Engineer: What surface does the binder cover? The target is a nucleotidyltransferase domain-containing protein from Rhodothermales, and the binder is an antibody Fv.

Target sequence: MSAAPTSPSDDAPPWPTPDPSHVQAAVRQLVDAFDPLRIVVFGSFAREEMHPSSDLDLLVVLPEVDHKRDAAVAMRRELSDLPVSKDIVVATPEEIEARRESTWHIIARALDDGITVYSKDQDHVRATPAR

Starting heavy and light chains: VH: QVQLQQSGTELKKPGASVKISCKATGYIFTWYPIEWIKQRPGHGLEWIGEIDPKDGETNYNENFKGKATFTANTSSNTVYMQLSSLTSEDSAVYYCARKFLFLSFQYWGQGTLVTVSA VL: DIVMTQSQKFMSTSVGDRVSVTCKASQNIKNYLAWYQEKPGQSPKTLIYSASIRYSGVPDRFTGSASGTDFTLTITNVQSEDLAEYFCQQYSDTPYTFGGGTKLEIK

Folding the sequences together gives this model.
Amino acid sequence: MSAAPTSPSDDAPPWPTPDPSHVQAAVRQLVDAFDPLRIVVFGSFAREEMHPSSDLDLLVVLPEVDHKRDAAVAMRRELSDLPVSKDIVVATPEEIEARRESTWHIIARALDDGITVYSKDQDHVRATPAR
Amino acid sequence: QVQLQQSGTELKKPGASVKISCKATGYIFTWYPIEWIKQRPGHGLEWIGEIDPKDGETNYNENFKGKATFTANTSSNTVYMQLSSLTSEDSAVYYCARKFLFLSFQYWGQGTLVTVSA
Amino acid sequence: DIVMTQSQKFMSTSVGDRVSVTCKASQNIKNYLAWYQEKPGQSPKTLIYSASIRYSGVPDRFTGSASGTDFTLTITNVQSEDLAEYFCQQYSDTPYTFGGGTKLEIK
């Protein structure tokens, strides 16, 4: 079944449909500002089911976070010049591990159905103790 | 669901040309380039190049410049690869494929066998 | 061009075994490395991307790892349906390049 976006109607949302260029910009900006461990696109974009009212759904993994909601707000503000509707979920590696068996949780669903579009490079310099 | 449907098997003589089609469904055709890959028995996989159907821009592997030519028809959501001046070296299975964003090739056509023989 | 080398062209194993398929890049490609499975008569299927991340629906017995420019696909608890050819592929720079492939035979 195709979920390709159609032309906006008079009832279209105030934001354009997120496209691949918006994802690439969001990833670049989030990486530069927050140095995350991982960024996962999930929801309708990852399922190839985008339509005019779709959000860009992102899971952003940070090594540590004091307040997830504050982090998500900061990320939305960082992306404020990106003209698409965004939904940002923030997680830590500890939360991901704790939620692995919780199939109903948003984090587990995002990892199950999502596509990782950024993973912090553990290149041969970082994959060994050398820096 | 994303699908890439290729045209059928081609039998050609040396010196001829062939045009292979790849019809894309299940996504917005102009959002992603289409990749072309050659697979000869015993020789693995070679990336031929890509075409961006949004503007028709192409990027060819240098080894295939002058051999392969890509075109796109946005009215039919179809890309084409033409191979010219066929030789036995061109006998292979040819795939079209699409990346997910800037990642690896997530979607593959079924392949088109081209056989070049006298 | 970035050369991807799979030094083992053929490997033979048994159901239940552990096997590792290796791939070496001629230069630093960070984690822009994918592994594909190609079964007879089928198109390639992505198993691993970003060097270590399983594509959706790929069993946990497939894992990817990296050390510098050396990349490894490990299959634990090998099953009869794992009979296939396995290719690595870099997507760091164009032209995108593939390893020569490793055919896994299962006794």

Analyst: It covers a largely nonpolar patch of helix, strand and loop, including target Pro20, Val23, Phe45, Ile115 and Val117, with acidic Glu48 alongside. Numbering is sequential along each chain. All structures and binding effects here come from prediction rather than laboratory measurement.

Engineer: Would heavy I28W, in CDR-H1, bind better or worse than the starting design?

Analyst: Neither; it is predicted to bind about the same. Heavy Ile28 has no steady contact, whereas tryptophan reaches target Pro5, Thr6, Thr17, Met50 and His51 and hydrogen-bonds to the Thr6 backbone. The target's N-terminal tail may be too flexible to reward this. The starting design stays.

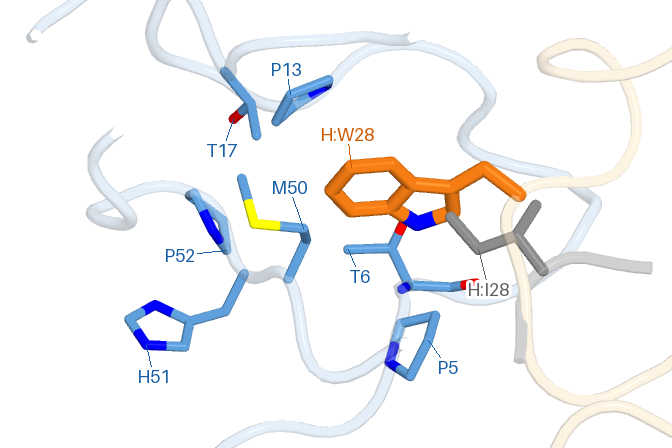
Heavy I28W near target Pro5, Thr6, Thr17, Met50 and His51, with the old side chain gray, the new one orange and target residues blue. Throughout, dashed lines are the polar contacts of just the one model drawn; the discussion ignores those that don't recur across predictions.

Engineer: Do heavy G26R in CDR-H1 and heavy S104N in CDR-H3 together improve binding?

Analyst: Yes, predicted binding goes up, and both are carried forward. The contacts don't explain it: heavy position 26 only grazes target Glu48 before and after, and heavy 104 has no steady contact either way. Neither mutation can be credited alone.

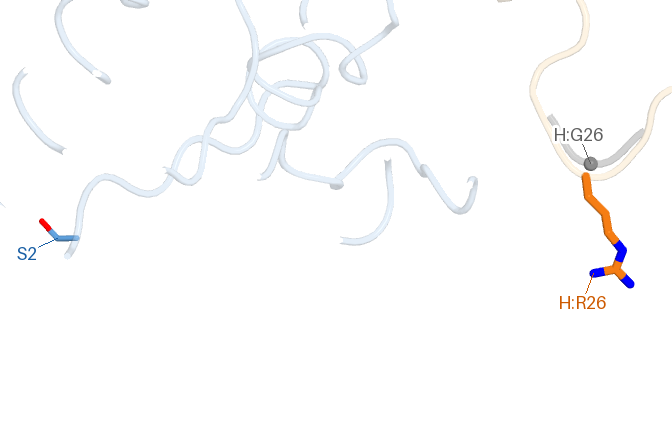
Heavy G26R with target Ser2.

Engineer: How would you classify heavy Q106L, in CDR-H3?

Analyst: Affinity-reducing in the prediction, so it is dropped. Glutamine brushes target Ile115, while leucine has no steady contact. The binder shifts, and light Tyr49 loses target Ile115 while heavy Phe100 loses target Ala46. The polar glutamine may help position its neighbours.

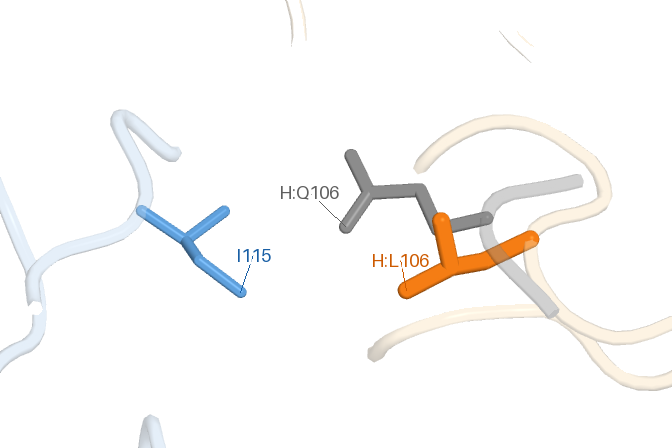
Heavy Q106L with target Ile115.

Engineer: Is heavy L103W, in the same loop, better or worse than the best design so far?

Analyst: Far worse, as modelled, and leucine stays. Heavy Leu103 rests against target Val117. With tryptophan, the binder cannot be placed reliably, so its contacts are unknown. The bulky ring plausibly doesn't fit.

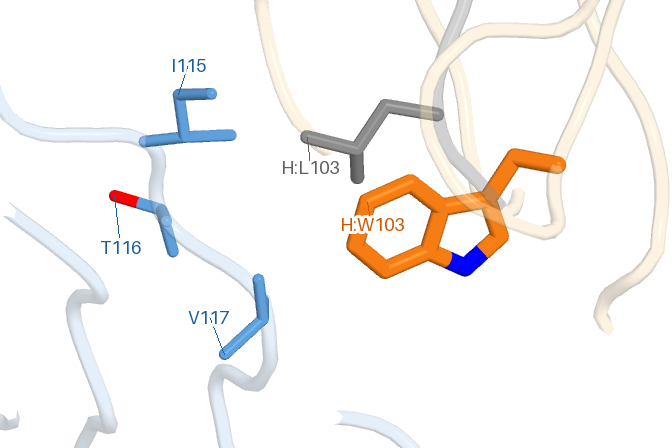
Heavy L103W with target Ile115, Thr116 and Val117.

Engineer: Does pairing heavy Y27K in CDR-H1 with light S52M in CDR-L2 help?

Analyst: No, predicted binding is far worse, and neither is kept. Heavy Tyr27 skims target Glu48 and light Ser52 skims target Gln122, while neither replacement holds a steady contact. The pose moves, taking heavy Trp31 off target Pro18. This design alone cannot apportion the loss.

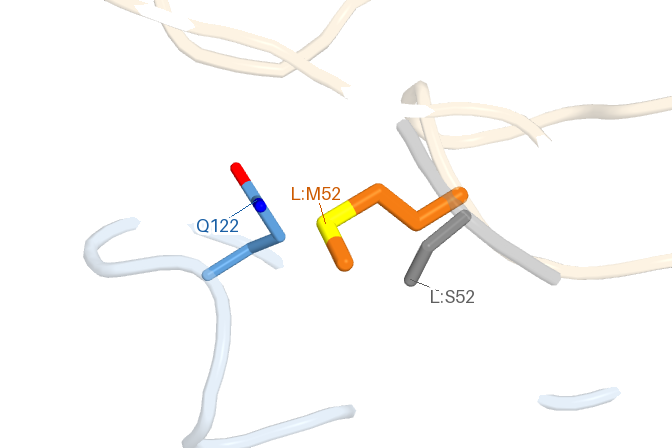
Light S52M with target Gln122.

Engineer: Is heavy Y107F, in CDR-H3, affinity-enhancing, affinity-reducing or neutral?

Analyst: It is computed to be neutral, and tyrosine stays. Phenylalanine still lies against target Glu48 but lacks the hydroxyl that hydrogen-bonds to it. That bond seems dispensable, perhaps because heavy Arg98 already offers the carboxylate a salt bridge.

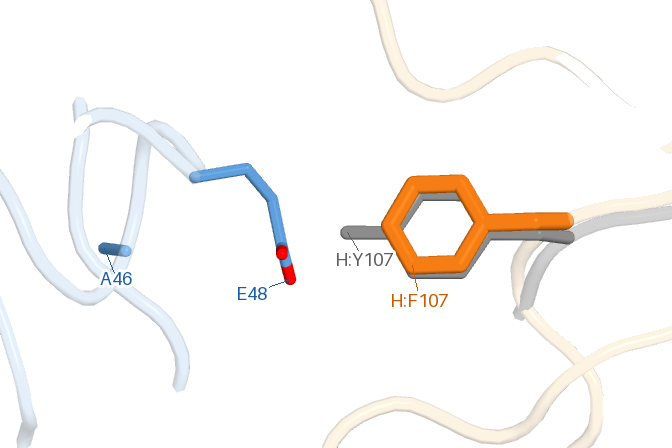
Heavy Y107F with target Ala46 and Glu48.

Engineer: Would light S56R, in CDR-L2, bind better or worse?

Analyst: Better, by prediction, making it the best design so far. Serine hydrogen-bonds to the backbone of target Asp112. In a shifted pose, arginine instead bonds to the backbones of target Ala46 and Asp113 and leans on Asp113 and Ile115. Its length and multiple hydrogen-bond donors probably let it bridge these separate stretches of the target.

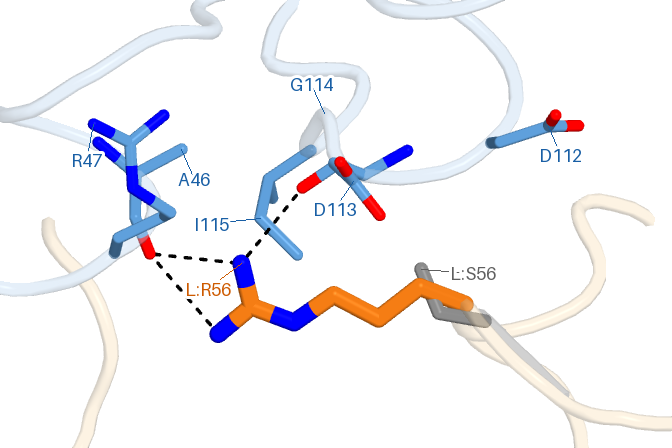
Light S56R with target Ala46, Asp112, Asp113 and Ile115.

Engineer: Does heavy Y27K without the light-chain S52M mutation improve binding?

Analyst: No, it is expected to bind far worse and is discarded. Tyrosine's faint contact with target Glu48 gives way to lysine's faint contact with target Met50. The binder shifts, and light Tyr49 loses its packing against target Ile115 and Thr116. Since the tyrosine hardly meets the target, I infer that it supports the shape of CDR-H1. This mutation could account for the earlier pair's loss, leaving light S52M unresolved.

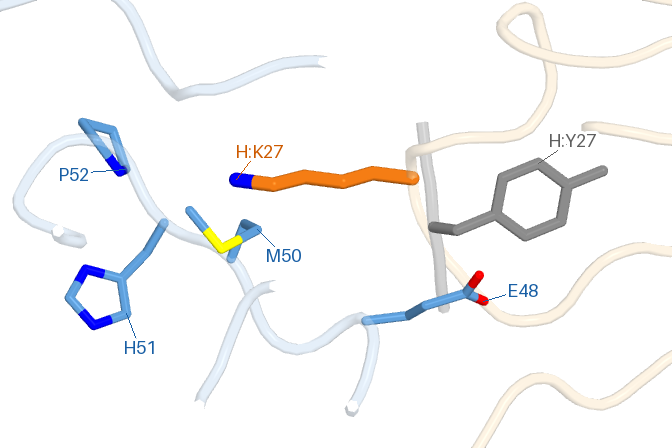
Heavy Y27K with target Glu48, Met50, His51 and Pro52.

Engineer: How do you classify light Y55V, in CDR-L2?

Analyst: As affinity-reducing in the model, so tyrosine stays. Its ring covers target Ile115, which the shorter valine apparently cannot reach. As the pose changes, light Tyr49 also loses Ile115, and light Arg56 loses its bond to target Ala46. New heavy-chain contacts don't appear to compensate.

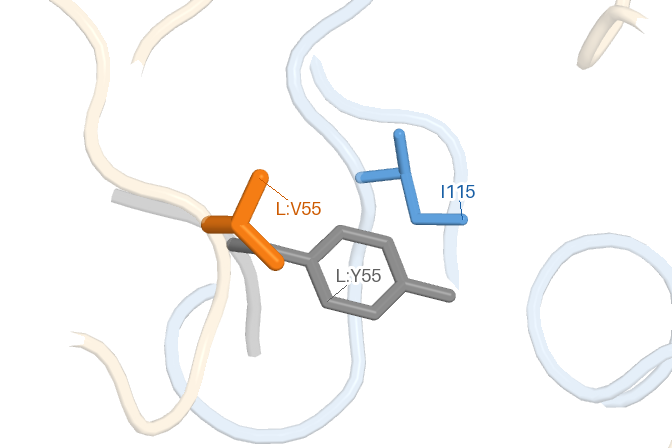
Light Y55V with target Ile115.

Engineer: Is heavy F100I, in CDR-H3, better or worse?

Analyst: Predicted binding is about the same, and phenylalanine is retained. The ring contacts target Val41, Phe45, Ala46, Glu48 and Ile115, while isoleucine keeps only Ile115. A branched hydrophobic side chain seems sufficient despite its shorter reach.

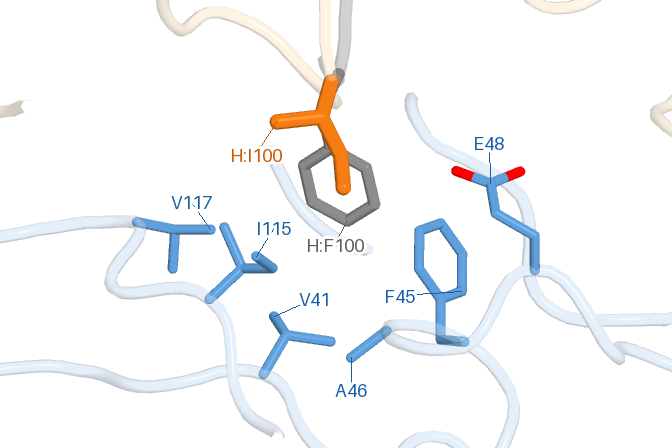
Heavy F100I with target Val41, Phe45, Ala46, Glu48 and Ile115.

Engineer: Does heavy R26Y, in CDR-H1, raise binding?

Analyst: No, modelled binding stays about the same, and arginine remains. Both side chains merely graze target Glu48. That suggests the earlier paired gain doesn't depend on a positive charge here.

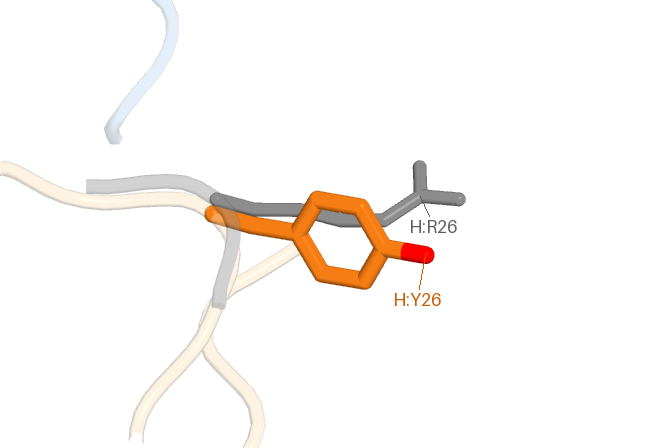
Heavy R26Y, with no target residue close enough to be drawn.

Engineer: Which class does heavy F100G fall into?

Analyst: Strongly affinity-reducing, as predicted, and it is not kept. Glycine removes the side chain that meets target Phe45, Ile115 and their neighbours, and no trustworthy binding arrangement emerges. Given that isoleucine is tolerated, the position probably needs hydrophobic bulk, though glycine may also loosen the loop.

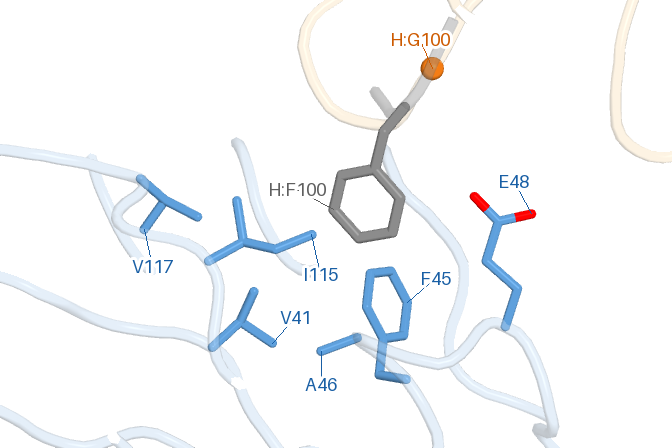
Heavy F100G with target Val41, Phe45, Ala46, Glu48 and Ile115.

Engineer: Would heavy W31K, in CDR-H1, bind better or worse?

Analyst: Far worse in the prediction, so tryptophan stays. Its ring spreads over target Thr17, Asp19 and Pro20. Lysine forms a salt bridge with Asp19 but gives up the rest, and the binder shifts. An exposed charge pair seems a poor substitute for broad ring packing.

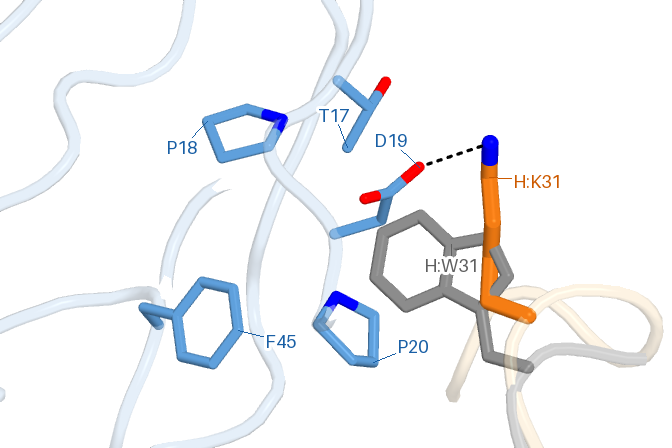
Heavy W31K with target Thr17, Pro18, Asp19 and Pro20.

Engineer: Does heavy F102W, in CDR-H3, improve binding?

Analyst: Yes, computed binding rises, and the mutation is kept. Phenylalanine contacts target Gln24 and Val117. Tryptophan adds target Val23 and Val27, plus a hydrogen bond to the Val117 backbone, and the pose adjusts. The larger ring likely fills the space between helix and strand, while its NH offers a donor that phenylalanine lacks.

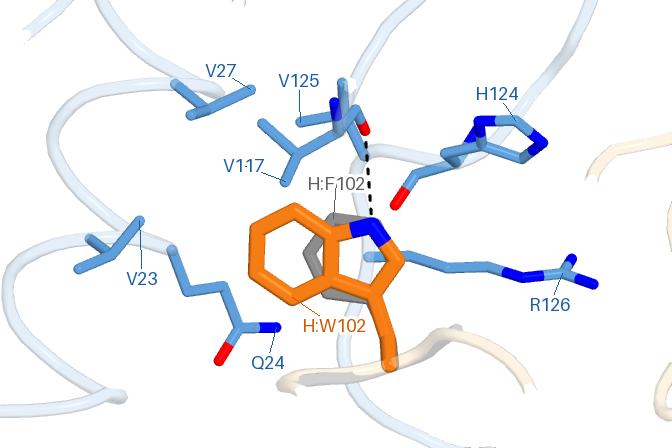
Heavy F102W with target Val23, Gln24, Val27 and Val117.

Engineer: Which design is best overall?

Analyst: The one carrying heavy G26R, F102W and S104N with light S56R. It is predicted to bind far better than the start, with a confidently modelled interface.

Final heavy and light chains: VH: QVQLQQSGTELKKPGASVKISCKATRYIFTWYPIEWIKQRPGHGLEWIGEIDPKDGETNYNENFKGKATFTANTSSNTVYMQLSSLTSEDSAVYYCARKFLWLNFQYWGQGTLVTVSA VL: DIVMTQSQKFMSTSVGDRVSVTCKASQNIKNYLAWYQEKPGQSPKTLIYSASIRYRGVPDRFTGSASGTDFTLTITNVQSEDLAEYFCQQYSDTPYTFGGGTKLEIK

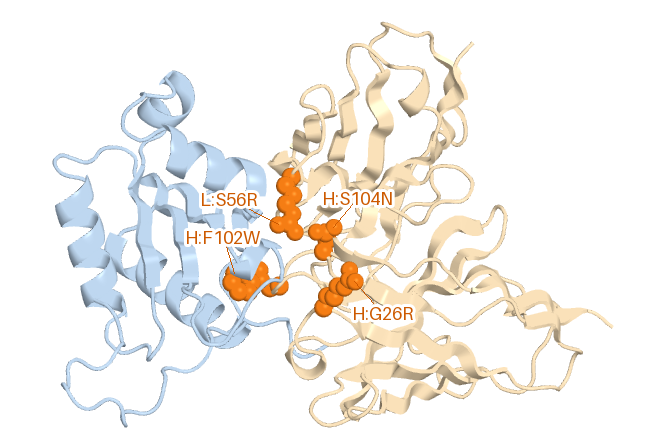
The whole final complex, with the target pale blue, the binder pale orange and side chains that differ from the start as orange spheres.

Engineer: What does this target want from a binder?

Analyst: The predictions favor a hydrophobic CDR-H3: phenylalanine or isoleucine at heavy 100 against target Ile115, and tryptophan at heavy 102 between target Val23, Val27 and Val117. Heavy Leu101 contacts the same patch and heavy Arg98 pairs with target Glu48, though neither is varied here. Around them, the predictions favor heavy Trp31 over target Pro20, light Tyr55 near target Ile115, and light Arg56 reaching the target backbone at Ala46 and Asp113.

They also favor keeping heavy Tyr27 and Gln106 despite their faint contacts, while heavy 26, 28 and 107 tolerate the swaps tried. They argue against tryptophan at heavy 103, glycine at heavy 100, valine at light 55, and lysine in place of the CDR-H1 rings at heavy 27 and 31.